# Reading a nanobody's interface with a phage minor tail protein

The nanobody covers a mixed surface on its target, a minor tail protein from an unclassified Caudoviricetes phage. Acidic loops lie beside strands that expose hydrophobic side chains and an arginine.

Target sequence: MRKRAGMRIAADMMNDNSIDEQTSSGLQLEDDFSFLSFRGEKVNGVTSLSITLEYVGSGITATAEGNIGDAIVGFLPEGWWPPEQITSYFGKSDDSDGSFTVQTTGRILLKTMNNNAVLDSGQLVFLAVMWISENN

Starting nanobody: QVQLQESGGGLVQAGGSLRLSCAASGSISSIKYAGWYRQAPGKQRELVAHSKRSGGTIYADSVKGRFTISRDNAKNTVYLQMNSLKPEDTAVYYCNALILGDGDLDEDYWGQGTQVTVSS

A model of the two together, with the target as the first chain:
């Protein structure tokens, strides 16, 4: 979308599907995760990210309490980092799920899964998170 | 209990070099990944270099070609060789590692940081 000096936003406000900023590149992954898709969008002061990965590691097993230790996924590109650490939920290609964090450095860490759940090689991981954007 | 301790920071002239070391101590079964981060006053902490589990590397664009991360798993030590230093590299440098200690789970550890100051 081009920028026009002096343009009033009133002409686009009712039908504005414009994305203020977007990305689908720059995600850098640890070895246990293989890239499938990544999209980031900034629209009306909200940053949203959607990431789909394949787990290709040797397996992660949650404890009876759901702990999996600190499992790094990778790093978000510069400009797409949250203003403070955010925790959200991720889905898996089976019927279990877990939690992850995104740190202000762009690091993405898996933190928990359902009690005794297993993340096996070949399973998909679906990460989604949003936050109120600041000028990062 | 596992601890990370950085060393090798200090004052250096622009164009100079420093080598940072990060020694892990305590009950350590393995170190999975390691990295270096930095934080200048008034700025967010940022990734400098990351050493993946398999040995691949990730560098911030601002340091590519000048900095090299390496590690010696036998000594549980991570290094950052910093060449062609610039005043904008001035920051506190922190090491980070994912370590399996004497428990069952890998945990993410951070050092206390070491100051690097590059004078013009």
């Amino acid at each position: 979308m081009r920028k026009r000096a002096g343009m009033r936003i009133a002409a686009d406000m009712m039908n504005d599907n414009s994305i203020d900023e977007q990305t689908s590149s720059g995600l850098q992954l640890e070895d246990d995760f293989s890239f499938l898709s990544f999209r980031g969008e900034k629209v009306n002061g909200v940053t949203s990210l959607s990431i789909t990965l394949e787990y290709v590691g040797s397996g992660i097993t949650a404890t009876a309490e759901g702990n999996i230790g600190d499992a790094i996924v990778g790093f978000l590109p510069e400009g797409w980092w949250p203003p403070e650490q955010i925790t959200s939920y991720f889905g898996k290609s089976d019927d279990s799920d877990g939690s992850f964090t995104v740190q202000t450095t762009g690091r993405i860490l898996l933190k928990t899964m359902n009690n005794n759940a297993v993340l096996d090689s070949g399973q998909l991981v679906f990460l989604a998170v949003m936050w109120i954007s600041e000028n990062n | 209990q596992v601890q990370l301790q950085e060393s090798g920071g200090g004052l250096v002239q622009a164009g100079g070099s420093l080598r940072l070391s990060c020694a892990a101590s305590g009950s350590i079964s393995s170190i999975k990944y390691a990295g270096w981060y930095r934080q200048a006053p008034g700025k967010q902490r940022e990734l400098v270099a990351h050493s993946k589990r398999s040995g691949g590397t990730i560098y911030a664009d601002s340091v590519k070609g000048r900095f090299t991360i390496s590690r010696d798993n036998a000594k549980n030590t991570v290094y950052l060789q910093m060449n062609s230093l610039k005043p904008e590299d001035t920051a506190v440098y922190y090491c980070n590692a994912l370590i399996l200690g004497d428990g069952d789970l890998d945990e993410d550890y951070w050092g206390q940081g070491t100051q690097v100051t590059v004078s013009s």

The binder's CDR2 loop meets target Q28 to D32, and CDR3 follows target N67 to D70. CDR1 reaches target I72 and R107, while framework residues cover target F75 and T105. Numbering is sequential along each chain, and residues belong to the binder unless marked as the target's.

Every structure and every effect on binding here is computed, not measured. Each mutant is made from and compared with the template, the best design so far, beginning with the starting nanobody.

## 1. What does H50L do in CDR2?

Prediction: H50L is predicted to be very harmful. H50 hydrogen-bonds to target E30 and lies against both it and target F75. Leucine could suit the aromatic ring but cannot make the bond, which may be why the mutant has no reliable modelled placement.

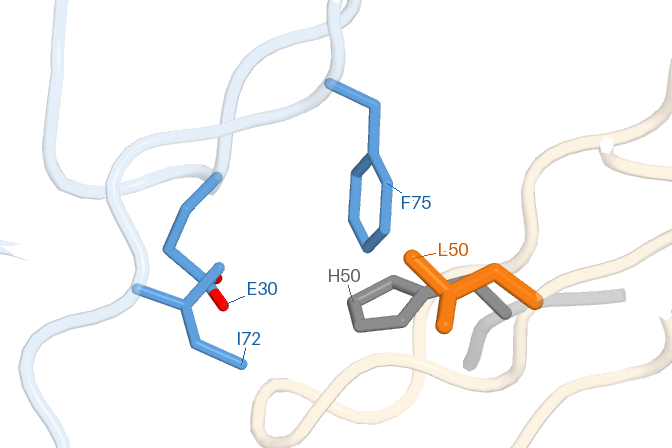
H50L beside target E30, I72 and F75, with the old side chain gray, the new one orange and target residues blue. In every panel, a dashed line is a polar contact in that particular model; the text follows the consensus of the predictions, so the two can differ.

## 2. How do S54K and D108N fare together?

Prediction: The pair is expected to do great harm. In CDR2, S54 hydrogen-bonds to target D31; in CDR3, D108 forms a salt bridge with target R107. Lysine adds bulk and asparagine removes a charge, but with no dependable complex and both changed at once, neither can be singled out.

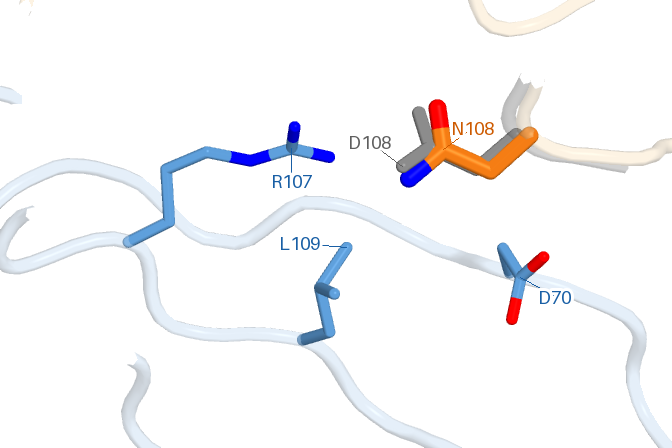
D108N overlaid on the template's pose, near target D70, R107 and L109.

## 3. What about S54D alone?

Prediction: This substitution is predicted to be strongly harmful. S54 bonds to target D31 through both backbone and side chain. Aspartate would put one negative charge beside another, a plausible reason why the mutant's position becomes uncertain.

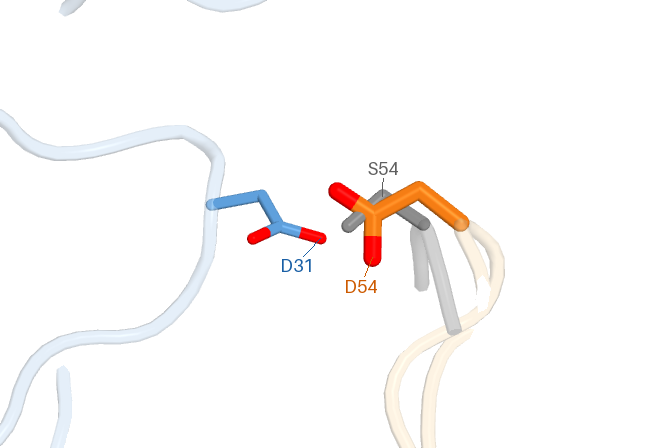
S54D overlaid on the template's pose, beside target D31.

## 4. What follows from L105S with D106Y in CDR3?

Prediction: Severe harm is predicted. L105 nestles against target T63, N67, I68 and G69, while D106 pairs backbone to backbone with target D70. No convincing complex emerges. Serine's smaller nonpolar surface or tyrosine's bulk could each contribute.

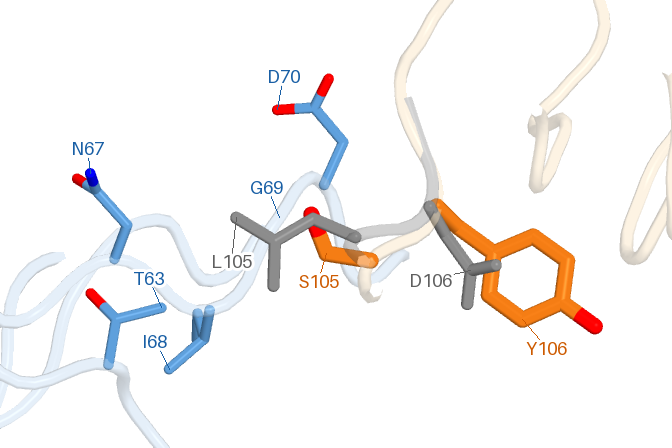
L105S and D106Y on the template's pose, with target T63, N67, I68, G69 and D70.

## 5. What does Y33L do in CDR1?

Prediction: Y33L is predicted to be helpful, and the mutant becomes the template. Tyrosine rests on target I72 and hydrogen-bonds to target R107. Leucine keeps the first contact, gives up the bond and adds packing against target E30. A compact hydrophobic fit seems to be worth more here than that bond.

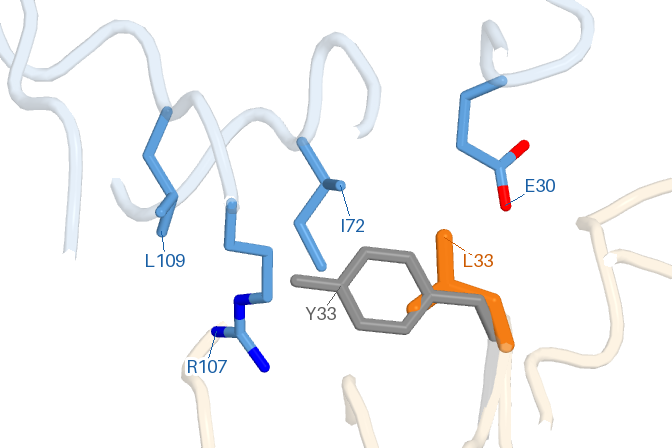
Y33L among target E30, I72, R107 and L109.

## 6. How does G55S in CDR2 turn out?

Prediction: The computed effect is very harmful. Glycine and serine both only graze target D31, though elsewhere L105 loses contact with target T63. The local contacts do not explain the result; perhaps the loop needs a backbone shape that glycine adopts more easily.

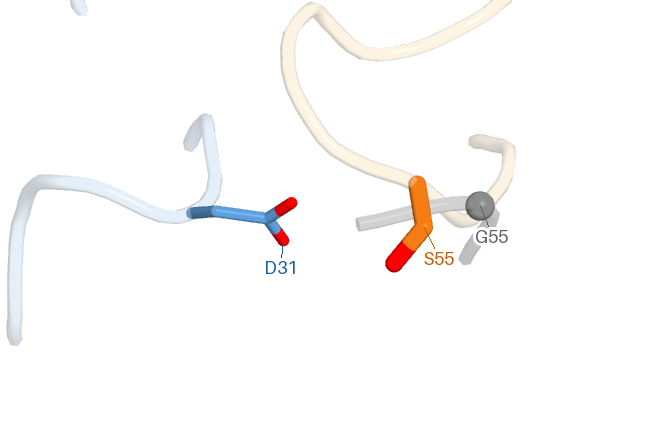
G55S next to target D31.

## 7. What happens with L105Y and D108Q?

Prediction: Together they are predicted to be highly harmful. Tyrosine puts a large ring where L105 fits the target loop, and glutamine cannot keep the salt bridge from D108 to target R107. The mutant cannot be placed reliably, and this pair alone does not separate the two effects.

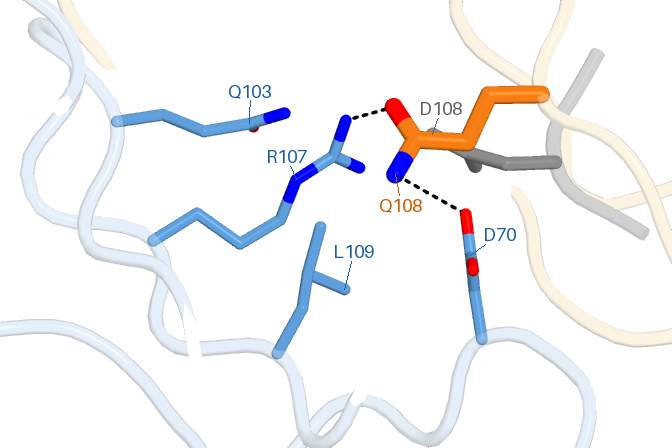
D108Q with target D70, Q103, R107 and L109.

## 8. What does L98T change in CDR3?

Prediction: L98T is expected to be very harmful. Leucine leans on target D70, whereas the mutant has no well-defined docking. The shorter, more polar threonine probably cannot fill the same space.

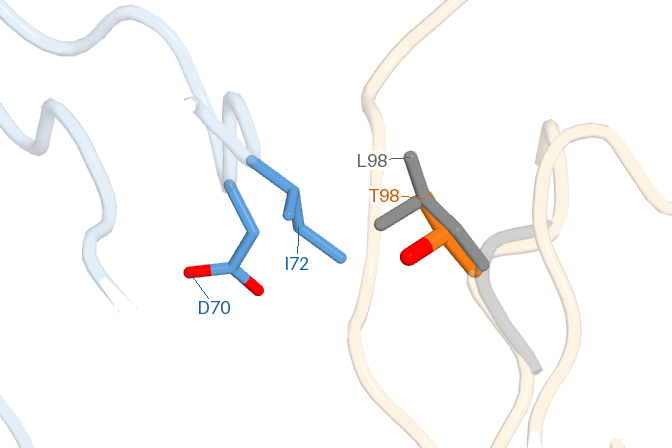
L98T on the template's pose, near target D70 and I72.

## 9. How does I58Y in CDR2 fare?

Prediction: It is predicted to be severely harmful. I58 sits against target Q28 and F75. Tyrosine might seem a natural partner for phenylalanine, but the modelled complex becomes unreliable, suggesting that the ring fits poorly in isoleucine's place.

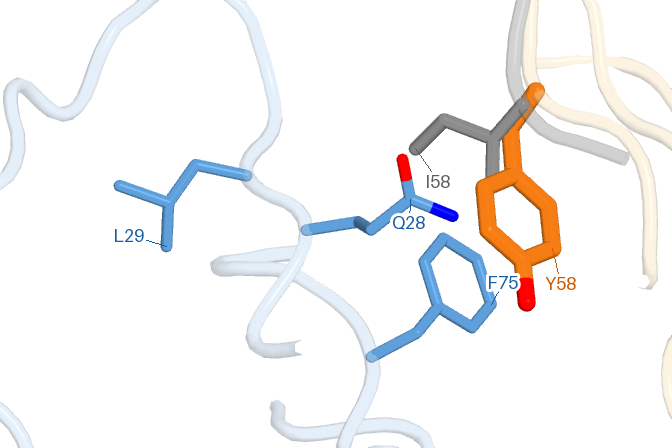
I58Y on the template's pose, with target Q28, L29 and F75.

## 10. What does L105Y do by itself?

Prediction: Alone, it is predicted to be very harmful. Leucine's broad packing shrinks to a glancing touch on target G69. D106 also loses its backbone bond to target D70, and D108 its packing there. The larger ring appears to displace this stretch of CDR3, which could be enough to explain mutant 7.

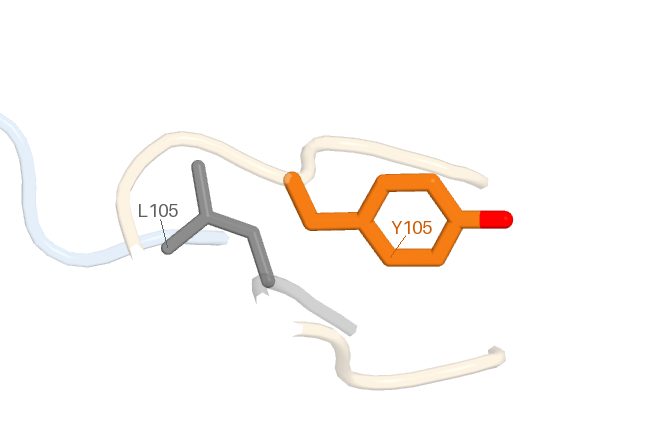
L105Y with the old binder laid onto the new pose, and no target residue close enough to draw.

## 11. What is the effect of D108I?

Prediction: The substitution is predicted to be helpful and joins L33 in the template. Isoleucine gives up the salt bridge to target R107, keeps the backbone bond and packing with target D70, and reaches target I72 and L109. The added hydrophobic contact apparently outweighs both the lost bridge and a lost contact between framework E46 and target W81.

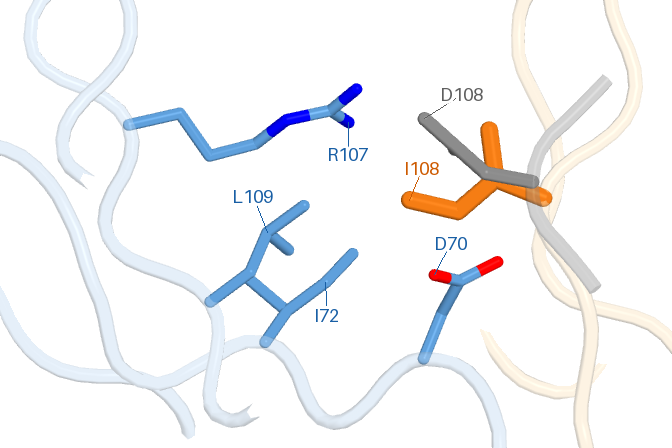
D108I among target D70, I72, R107 and L109.

## 12. How do L33Y and D106E combine?

Prediction: This mutant is predicted to be harmful, so the template stays. Y33 touches target I72 but loses the packing on target E30, without regaining its bond to target R107. E106 keeps the backbone bond to target D70. The contacts point toward position 33, though they cannot settle the cause.

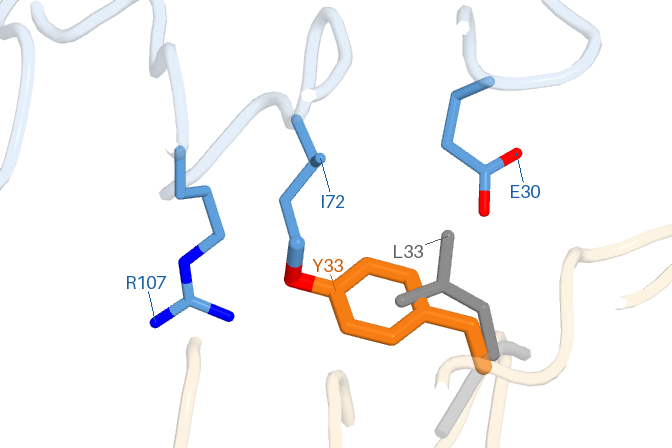
L33Y beside target E30, I72 and R107.

## 13. What about L33F with I108F?

Prediction: A large harmful effect is predicted. L33 and I108 both touch target I72, so two rings may crowd one patch. No trustworthy arrangement is found, and either substitution could be responsible.

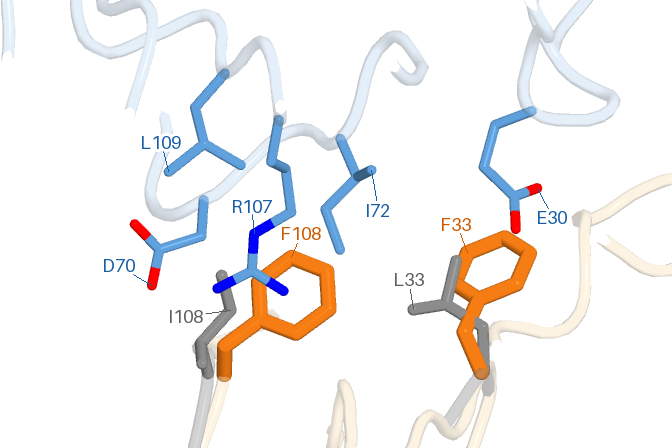
I108F and L33F on the template's pose, with target E30, D70, I72, R107 and L109.

## 14. What do K52R and I58F do in CDR2?

Prediction: The combination is expected to be strongly harmful. K52 hydrogen-bonds to the backbone of target L29 and lies along target E30 and D31, while I58 meets target Q28 and F75. The replacements preserve charge and hydrophobicity respectively, yet the docking becomes uncertain, perhaps because one or both are too bulky.

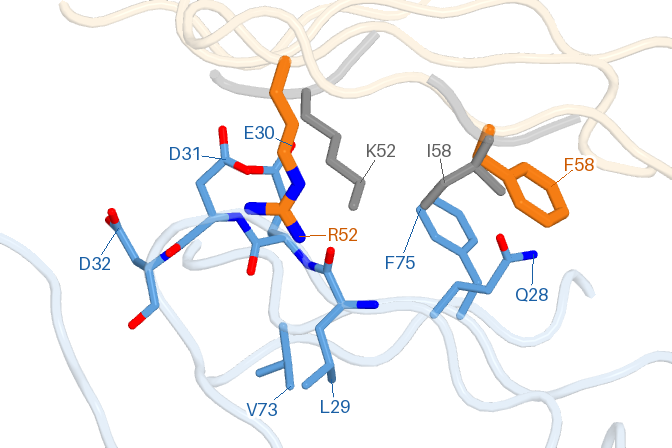
K52R and I58F on the template's pose, with target Q28 to D32, V73 and F75.

## 15. What does L33Y do alone?

Prediction: The reversal is predicted to be very harmful. It replaces the leucine lying against target E30 and I72, and no dependable complex results. Tyrosine is accommodated in the starting design and in mutant 12, so its cost seems to depend on positions 106 and 108.

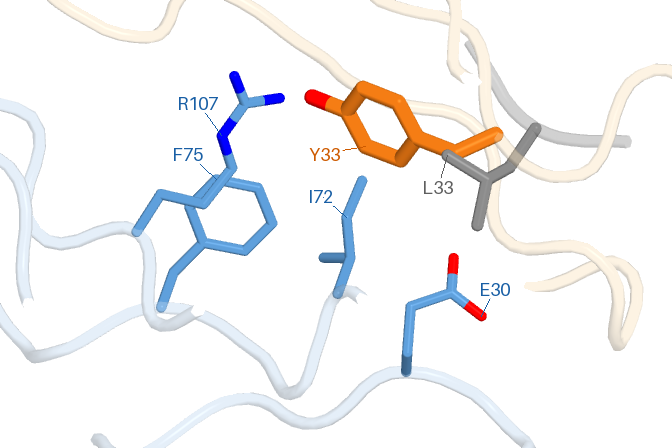
L33Y on the template's pose, near target E30, I72, F75 and R107.

## 16. How does K52H fare?

Prediction: Great harm is predicted for K52H. Lysine reaches the backbone of target L29 and brings positive charge alongside target E30 and D31. Histidine is shorter and mostly neutral, which may explain the mutant's unsettled placement.

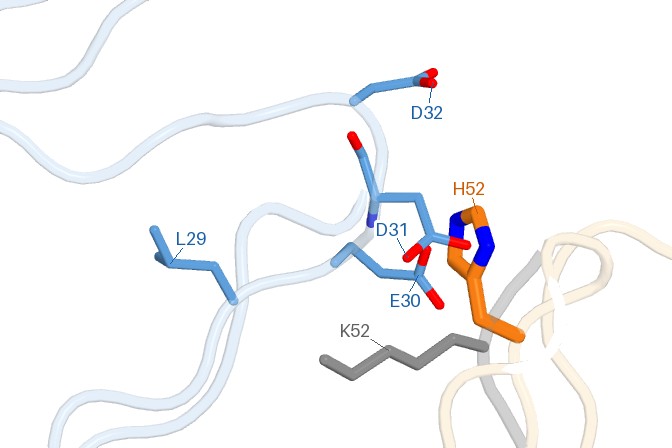
K52H on the template's pose, beside target L29, E30, D31 and D32.

## 17. What follows from D106G?

Prediction: D106G is predicted to be highly harmful. The backbone bond to target D70 survives, and E46 regains target W81. However, R53 loses its backbone bond to target E30, and L105 its contact with target T63. Glycine may loosen CDR3 and shift the wider interface.

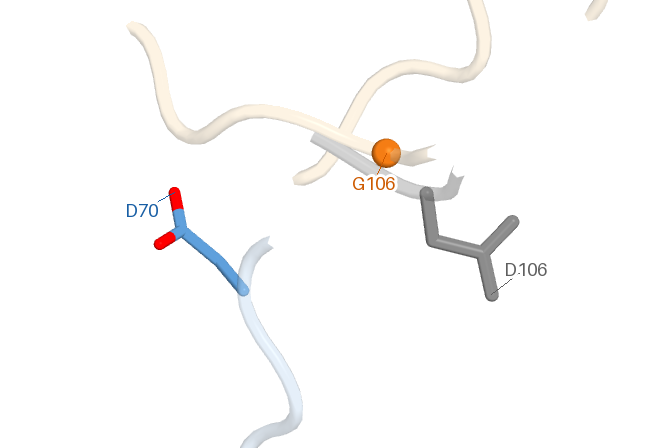
D106G next to target D70.

## 18. What happens with D106E and I108D?

Prediction: The pair is predicted to be helpful and is carried forward. E106 keeps the backbone bond to target D70, while D108 trades packing on target I72 and L109 for the salt bridge to target R107. Framework Q44 gains a hydrogen bond to the backbone of target T104, and H50 gains packing on target E30, although E107 now approaches the like-charged target D70.

This mutant differs from mutant 5, an earlier template, only by D106E, so glutamate is favored when D108 is present. Its own contacts do not show why. Whether I108D adds anything alongside E106 is not isolated.

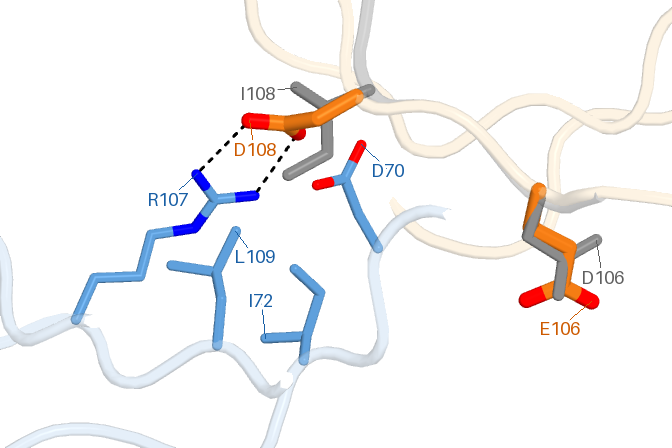
I108D and D106E with target D70, I72, R107 and L109.

## What this target wants from a binder

The best design is mutant 18. Its net substitutions are Y33L and D106E, and its predicted interface is far better than the starting one and confidently modelled.

Final nanobody: QVQLQESGGGLVQAGGSLRLSCAASGSISSIKLAGWYRQAPGKQRELVAHSKRSGGTIYADSVKGRFTISRDNAKNTVYLQMNSLKPEDTAVYYCNALILGDGDLEEDYWGQGTQVTVSS

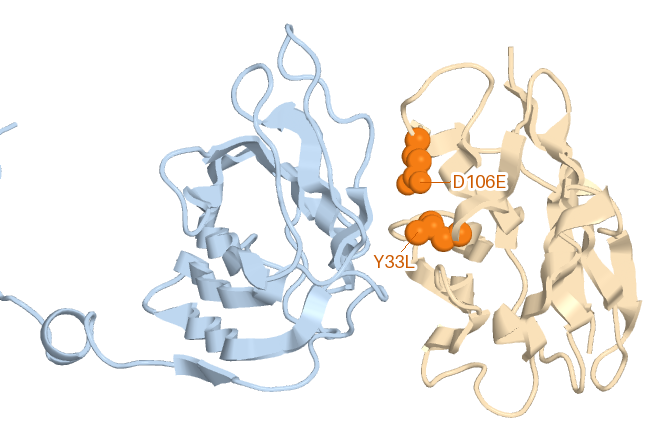
The whole final complex, with the target pale blue, the binder pale orange and the changed side chains, L33 and E106, as orange spheres.

At the target's acidic E30 to D32 stretch, the predictions favor hydrogen-bond donors and positive charge: H50, K52, S54 and R53, which forms a salt bridge with target D32. They also favor keeping glycine at 55. For packing, they prefer aliphatic side chains: L33 against target E30 and I72, I58 against target F75, L98 against target D70, and L105 against target N67 to G69.

Positions 106 and 108 hold target D70 through their backbones, with glutamate the preferred residue at 106. Position 108 can carry either aspartate, pairing with target R107, or isoleucine, covering target I72 and L109.

The predictions disfavor tyrosine at 33, 58 and 105, an acid at 54, leucine at 50, histidine at 52, threonine at 98 and glycine at 106. Every mutant that introduces tyrosine or phenylalanine fares worse than its template, which suggests that this surface rewards close fit over added bulk.